Minibinder replacements against a DUF177 domain-containing protein

The target was a DUF177 domain-containing protein from Clostridia, and the sequence used may represent one domain of it. The binder was a 77-residue minibinder. All structures and binding changes described here were computational predictions, with nothing measured at the bench.

Target sequence: MYIDVKELNNNKNTNRAIDANIDSEDIFIGNSEVKTIDKICFSGSIRKLENIIYLEGVVTGKLSLLCSRCLERFQYLLNIEIKEKFTQVPSEEDEYITFLDRDKINLIDLLENNILMSLPIKKLCNEDCKGLCQQCGCNLNKKTCNCSIGNVDPRLEKLKELFLTD

Starting binder sequence: GKEEQERIAQWLIDNFIALFERNAREADSPKERLYAMERRLKYFLRALKLKGVKDTEDFIRRFLERMEAILEAIAAQ

Predicted starting complex, target first:
Amino acid sequence: MYIDVKELNNNKNTNRAIDANIDSEDIFIGNSEVKTIDKICFSGSIRKLENIIYLEGVVTGKLSLLCSRCLERFQYLLNIEIKEKFTQVPSEEDEYITFLDRDKINLIDLLENNILMSLPIKKLCNEDCKGLCQQCGCNLNKKTCNCSIGNVDPRLEKLKELFLTD
Amino acid sequence: GKEEQERIAQWLIDNFIALFERNAREADSPKERLYAMERRLKYFLRALKLKGVKDTEDFIRRFLERMEAILEAIAAQ
Repeated sequence: MYIDVKELNNNKNTNRAIDANIDSEDIFIGNSEVKTIDKICFSGSIRKLENIIYLEGVVTGKLSLLCSRCLERFQYLLNIEIKEKFTQVPSEEDEYITFLDRDKINLIDLLENNILMSLPIKKLCNEDCKGLCQQCGCNLNKKTCNCSIGNVDPRLEKLKELFLTD
Repeated sequence: GKEEQERIAQWLIDNFIALFERNAREADSPKERLYAMERRLKYFLRALKLKGVKDTEDFIRRFLERMEAILEAIAAQ
């Protein structure tokens, strides 16, 4: 999905509205940890001023993320503001201005990068998530386990089994 | 700490590299691949800054090496 910038005038008072719905199969957010649910929506505007193209708007949608503590999938509501700058004039490197070699902006690529940048470092299904037991891997949000009794070196756990006679 | 920053940076590397690989395979010319590399590097640098990662030289070097490896793999096909 592309936004045509060929006809943008260098005019301070002209904004062109951009509204797009991106199907889940058309957008990829990095690796398999992040999946889209239904559609990603962008609503914003584009304008050109003094050879800088400004694209601004809001991205909304639903993502399926893996919880960093319990590894269960949970729904994450996406709502981020995008402010991007582009230029078609070769110039000095600036990390916040993207050079366009064509008269179009790849909207899907732009959304993928902005969504990826926006994701939280720790992805928690619940702020009170208890996570997994470090010894047996059970989900402590769903049940309790007896592994707290085993404050013994794991190597000694196997030795105990060897000394127990049946 | 350093372990946390390494984990964040590696996660960013893996995910932005996945995006780059798709764009590089779709590019029509070496010039388009160069611009794809530049865009991905810019977003990666912005992400490192946004997540508060410091002492980034090694992470940037690793990122560039991953992009180069992808381009070599594409050229070999």

The site centred on a helical stretch of the target from Asp109 to Ser118, including the hydrophobic Leu116 and Met117. Around it lay the strand residue Glu84 and three loop segments: Phe28 to Glu33, the acid-rich Asp94 to Arg102, and Leu119 to Lys123. Helix 1 of the starting binder faced the target's Phe28 loop and Leu116, while helix 2 ran past the acid-rich loop, Glu84 and Met117. Each mutant was made from the best design so far, the incumbent, and compared with it.

Mutant 1. Scored Arg46Phe. Predicted verdict: a large loss. On binder helix 2, Arg46 had formed a salt bridge with target Glu84 and rested against Tyr96 and Met117. Phenylalanine kept only the Met117 contact. Further along the helix, binder Tyr35 moved from target Phe99 and Asp101 to Arg102, binder Arg39 left Thr98, and binder Lys31 gained a salt bridge with Asp101. The likely cost was putting an uncharged ring where a positive group had paired with an acid. The starting design remained the incumbent.

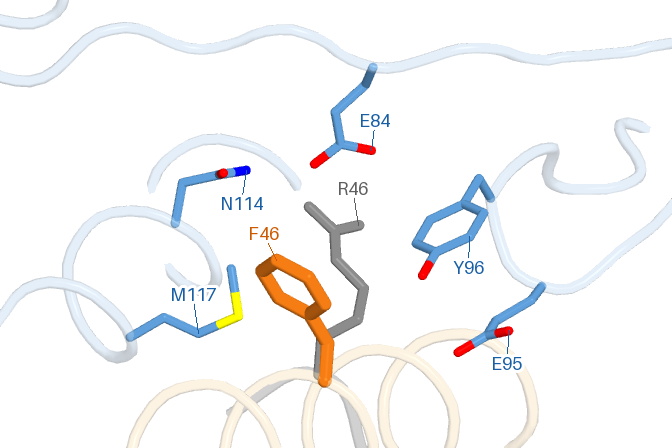
Arg46Phe near target Glu84, Tyr96 and Met117, with the old side chain in gray, the new one in orange and target residues in blue. Throughout, dashed lines are the polar contacts of just the one model drawn; only those that persist from model to model count as bonds in the text.

Mutant 2. With Tyr35Lys introduced into the binder, binding was predicted to stay about the same. Tyr35, on helix 2, had lain against target Phe99 and Asp101. Lysine gave up Phe99 but formed a salt bridge with Asp101, and a few packing contacts shifted elsewhere. A charge pair may have roughly repaid the lost aromatic packing. The replacement was not kept.

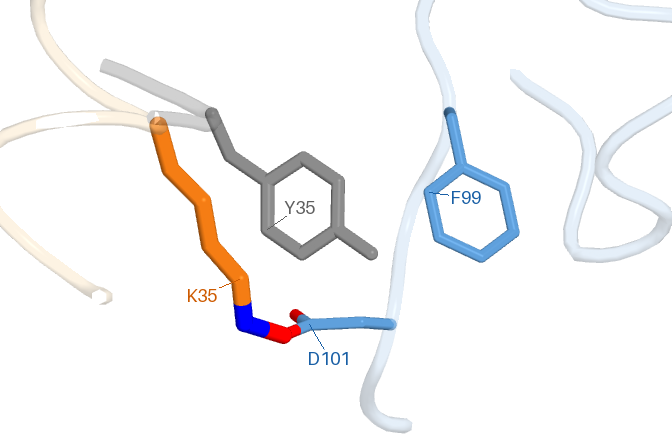
Tyr35Lys beside target Phe99 and Asp101.

Mutant 3. Flagged Tyr35Arg: probably indistinguishable from the incumbent in predicted binding. Arginine kept the contact with target Phe99 and lost Asp101, making no salt bridge despite its charge. Binder Glu32 also lost its salt bridge with target Arg102. Taken with the lysine result, this suggested that position 35 could do without a ring if a long side chain still reached the loop. Tyr35 stayed.

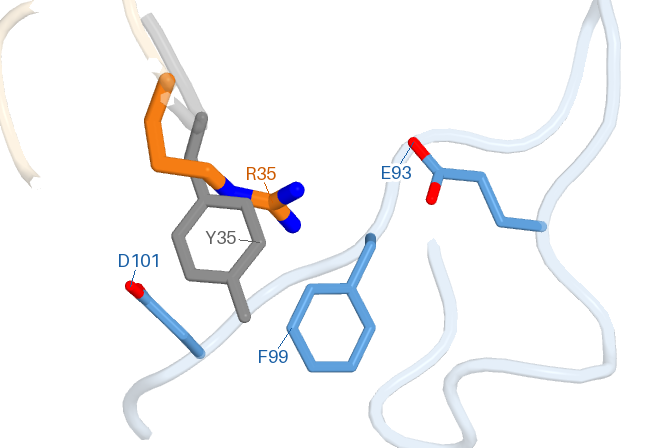
Tyr35Arg with target Glu93, Phe99 and Asp101.

Mutant 4. Scored Leu12Tyr. Predicted verdict: a gain. Leu12, on binder helix 1, had made no consistent contact with the target, whereas tyrosine hydrogen-bonded to the backbone of target Met117. Binder Lys51 lost its own bond to that backbone, and binder Trp11 came away from target Leu119. Tyrosine is longer than leucine and ends in a hydroxyl, which plausibly let an unused position reach a polar main-chain group in an otherwise hydrophobic patch. This mutant became the incumbent.

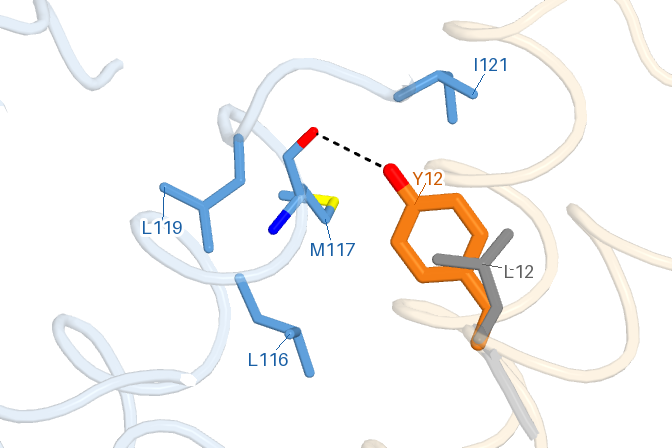
Leu12Tyr among target Leu116, Met117, Leu119 and Ile121.

Mutant 5. With Tyr12Ile introduced, binding was expected to weaken greatly. Isoleucine, like the original leucine, found no lasting partner on the target, and the bond to the Met117 backbone disappeared. Binder Trp11 also lost its hydrogen bond to target Glu33. New packing, including binder Phe16 against Met117 and binder Leu19 against Leu116, did not compensate. The drop was more marked than the earlier gain, so the branching of isoleucine close to the backbone may also have suited this helix less well than leucine did. Tyr12 was retained.

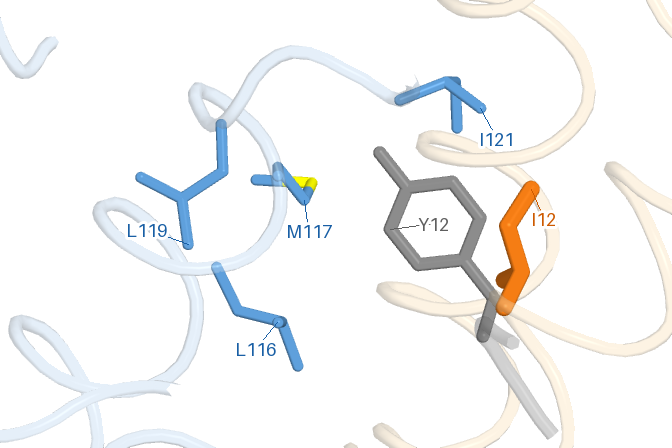
Tyr12Ile with target Leu116, Met117, Leu119 and Ile121.

Mutant 6. Flagged Glu32Trp: predicted to bind more loosely than the incumbent. Glu32, early in binder helix 2, only grazed target Asp101 and Arg102 in the incumbent. Tryptophan lay against both, while binder Lys42 lost contact with target Glu95. A large, mostly nonpolar ring probably made a poor neighbour for two charged residues, screening them from water without supplying a hydrogen bond. The replacement was dropped.

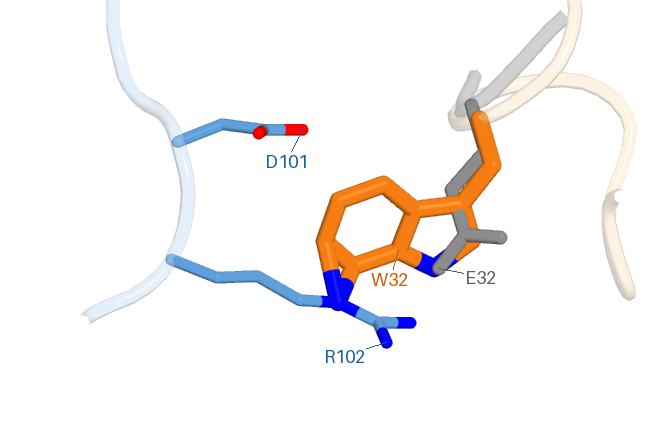
Glu32Trp next to target Asp101 and Arg102.

Mutant 7. Scored Tyr35Phe. Predicted verdict: neutral. Phenylalanine sat against target Phe99 and Asp101 as tyrosine had, and no other contact changed. Because the two side chains differ only by a hydroxyl, that group appeared to contribute little at binder position 35. The incumbent was unchanged.

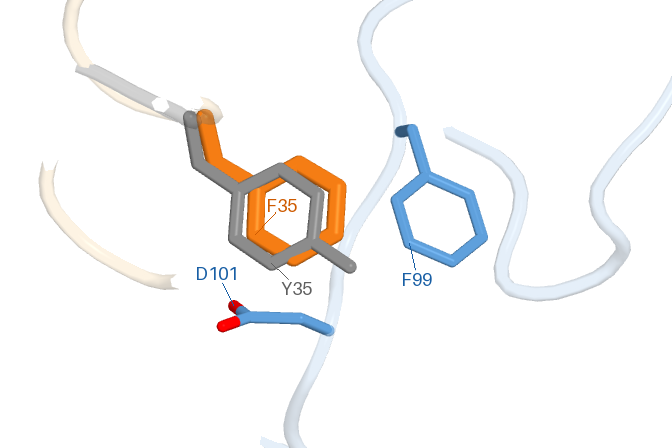
Tyr35Phe alongside target Phe99 and Asp101.

Mutant 8. With Arg46Thr in the binder, modelled binding weakened. Threonine still touched target Met117 but lost the Glu84 salt bridge and the Tyr96 packing. Binder Tyr12 also lost its bond to the Met117 backbone, and binder Lys42 left target Glu95. A small polar side chain had now given up the same direct contacts as phenylalanine, which pointed to a need for arginine's reach and charge. Arg46 stayed.

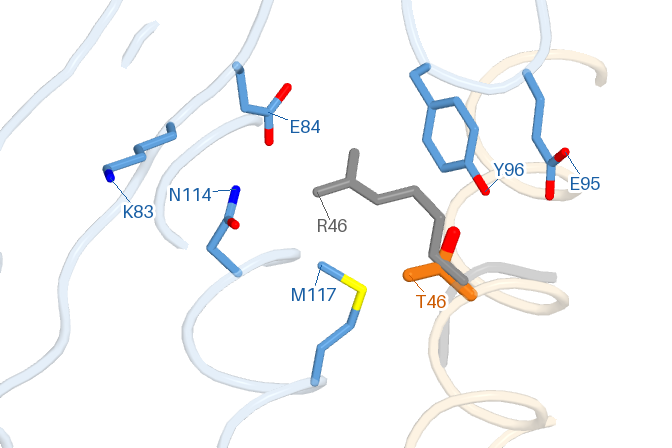
Arg46Thr and nearby target residues, including Glu84, Tyr96 and Met117.

Mutant 9. Flagged Arg46His: looser than the incumbent, by prediction. Histidine likewise held on to target Met117 alone, and a new hydrogen bond from binder Lys49 to target Tyr96 did not make up the difference. Histidine is shorter than arginine and mostly uncharged at neutral pH, so it presumably could not stand in as the partner of Glu84. All three replacements at this position had lost that salt bridge, and none was kept.

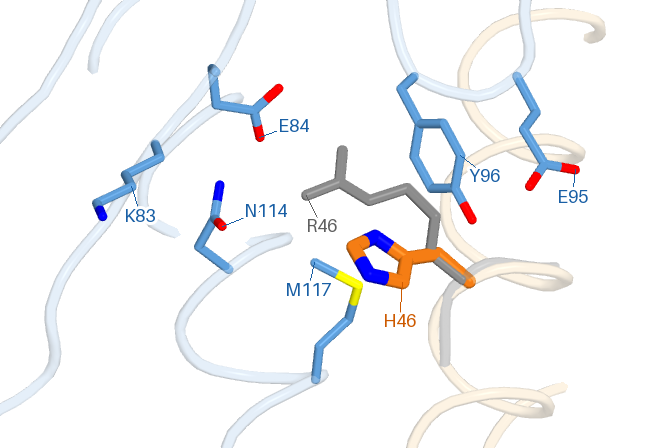
Arg46His near target Glu84, Glu95, Tyr96 and Met117.

Mutant 10. Scored Leu19Ser. Predicted verdict: neutral. Leu19, on binder helix 1, had rested against target Gly30, Glu112 and Asn113, and the smaller serine only brushed the last two. Binder Arg22 gained a hydrogen bond to the backbone of target Phe28, but binder Tyr12 and Tyr43 lost theirs to Met117 and Glu84, and binder Lys42 left Glu95. The contacts did not readily explain why so many losses cost so little, although the new bond may have offset some. Leu19 was left in place.

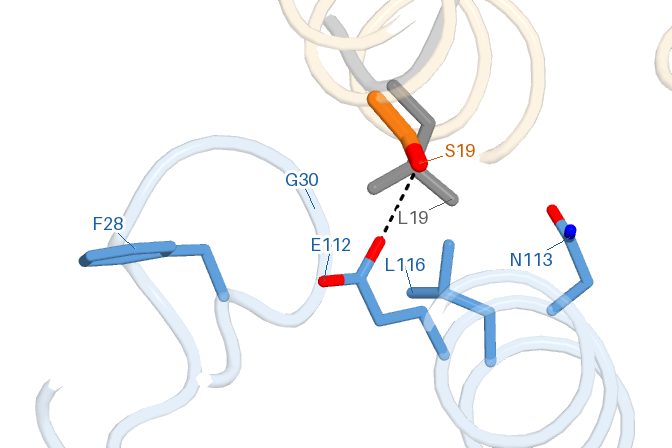
Leu19Ser with target Phe28, Gly30, Glu112 and Asn113.

Mutant 11. With Tyr43Arg introduced, binding was predicted to weaken sharply. Tyr43, on binder helix 2, had hydrogen-bonded to target Glu84 while packing against it, Asn113 and Met117. Arginine formed a salt bridge with Glu84 and kept Asn113, but lost Met117. Among several changes elsewhere, binder Arg39 lost its salt bridge with target Asp109 and binder Tyr12 its backbone bond, while binder Asn23 and Lys49 gained hydrogen bonds. Pairing with the acid was apparently not enough, and the ring probably helped seat the binder against the target helix. Tyr43 was retained.

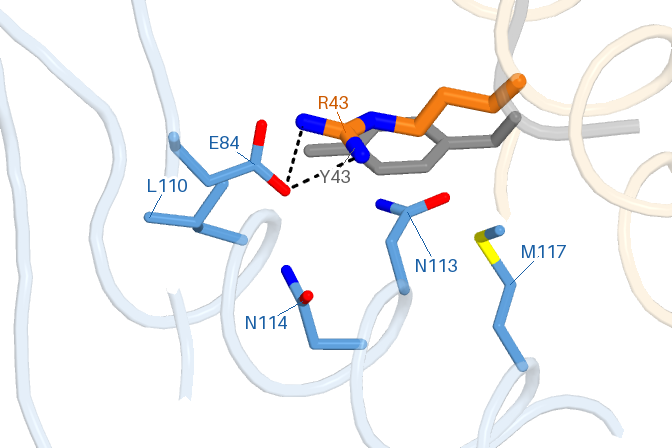
Tyr43Arg among target Glu84, Asn113 and Met117.

Mutant 12. Flagged Lys51Met: expected to bind far more loosely than the incumbent. Lys51, late in binder helix 2, had hydrogen-bonded to the backbone of target Leu119 and leaned on Ile121. Methionine made no persistent contact. Binder Tyr12 and Ala47 also lost their contacts with target Met117. Methionine is nearly as long as lysine but has no amino group to donate a hydrogen bond, so that bond had probably held the side chain against this hydrophobic loop. The mutant was set aside.

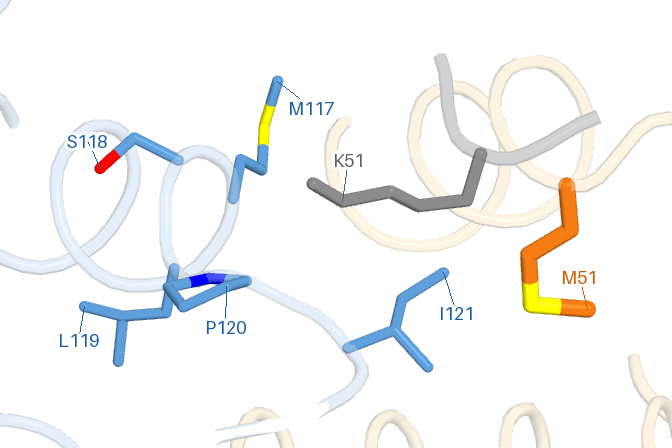
Lys51Met beside target Met117, Leu119 and Ile121.

Mutant 13. Scored Glu32Gln. Predicted verdict: a gain. Where binder Glu32 had made only glancing contact with target Asp101 and Arg102, glutamine formed a hydrogen bond to Asp101, and no other contact changed. The amide is about the size of the acid but replaces a negative charge near Asp101 with a hydrogen-bond donor. Tryptophan had also removed the charge and fared worse, so the benefit probably depended on a modestly sized polar partner as well. This mutant became the incumbent, carrying Tyr12 with it.

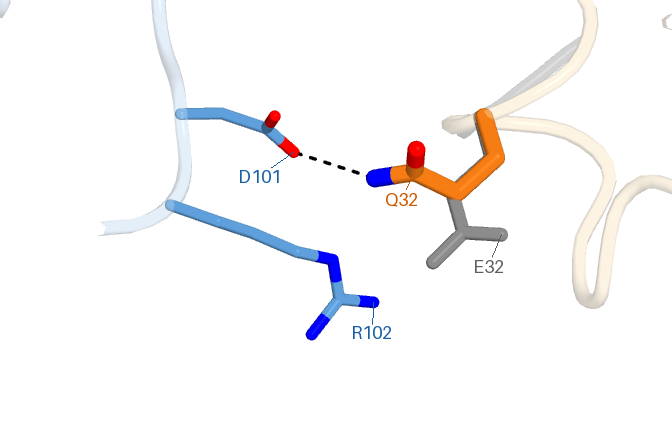
Glu32Gln next to target Asp101 and Arg102.

Mutant 14. With Arg40Gln in the binder, computed binding stayed about the same. Arg40, on helix 2, had formed a salt bridge with target Asp109, and glutamine instead hydrogen-bonded to Asn113. Binder Leu19 lost contact with target Phe28, and binder Tyr43 lost its bond to Glu84. The exchange may have been tolerated because binder Arg39 still paired with Asp109. It was not carried forward.

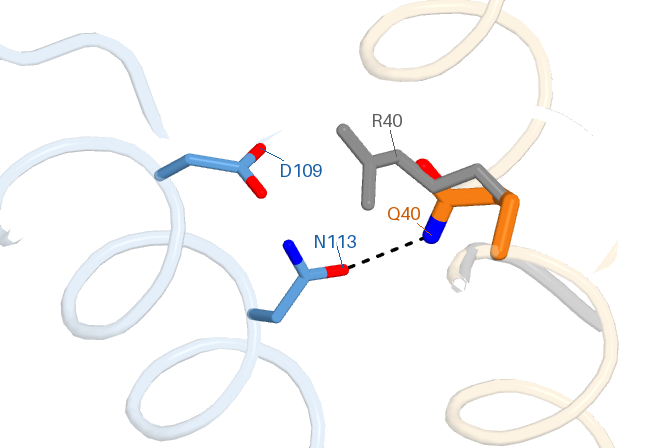
Arg40Gln with target Asp109 and Asn113.

Mutant 15. Flagged Lys42Gly: modelled as looser than the incumbent. Lys42, on binder helix 2, had hydrogen-bonded to the backbones of target Asp94 and Ile97 and lain along Glu95. Glycine kept only a faint contact with Glu95, and binder Tyr43 lost its bond to Glu84. Removing the side chain probably released a hold on the acid-rich loop, and glycine may also have made the helix less stable. Lys42 stayed.

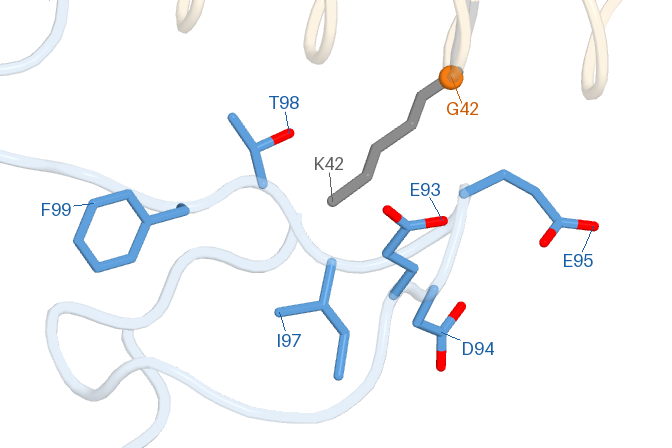
Lys42Gly near target Asp94, Glu95 and Ile97.

The best design overall was mutant 13, which differed from the start by Leu12Tyr + Glu32Gln. Its predicted binding was far better than that of the starting design, and its interface was modelled with confidence.

Final binder sequence: GKEEQERIAQWYIDNFIALFERNAREADSPKQRLYAMERRLKYFLRALKLKGVKDTEDFIRRFLERMEAILEAIAAQ

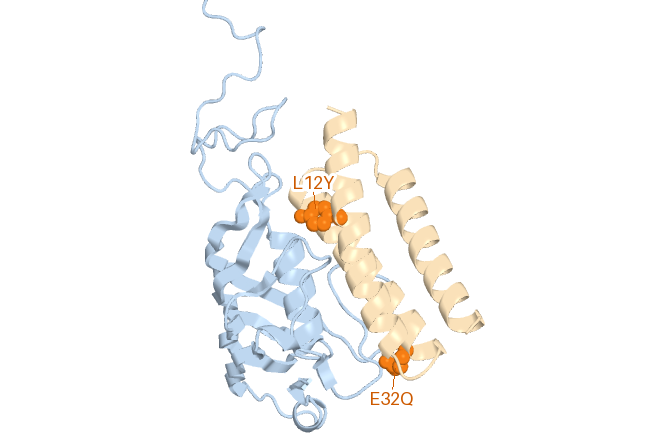
The whole final complex, with the target in pale blue, the binder in pale orange and the side chains of Leu12Tyr + Glu32Gln as orange spheres.

The predictions favored a binder that combined packing around target Met117 with hydrogen bonds to the target backbone. On helix 2, that meant tyrosine at 43 and arginine at 46, each reaching both Glu84 and Met117, and lysines at 42 and 51 to bond to the loop backbones. They also favored tyrosine at 12, long enough to reach the Met117 backbone, and a neutral amide at 32 facing Asp101. Binder Trp11, Asn15, Phe16 and Arg39 contributed contacts but were never varied. Positions 19, 35 and 40 tolerated the replacements tried, without predicted gain.

The predictions disfavored aliphatic side chains at 12, a bulky ring at 32, glycine at 42, trading the ring at 43 for a charge, and uncharged residues at 46 or 51. Adding a salt bridge or more packing did not by itself improve predicted binding, so the favored approach to this target was to keep the helix 2 anchors and add well-placed hydrogen bonds from positions that had made little contact.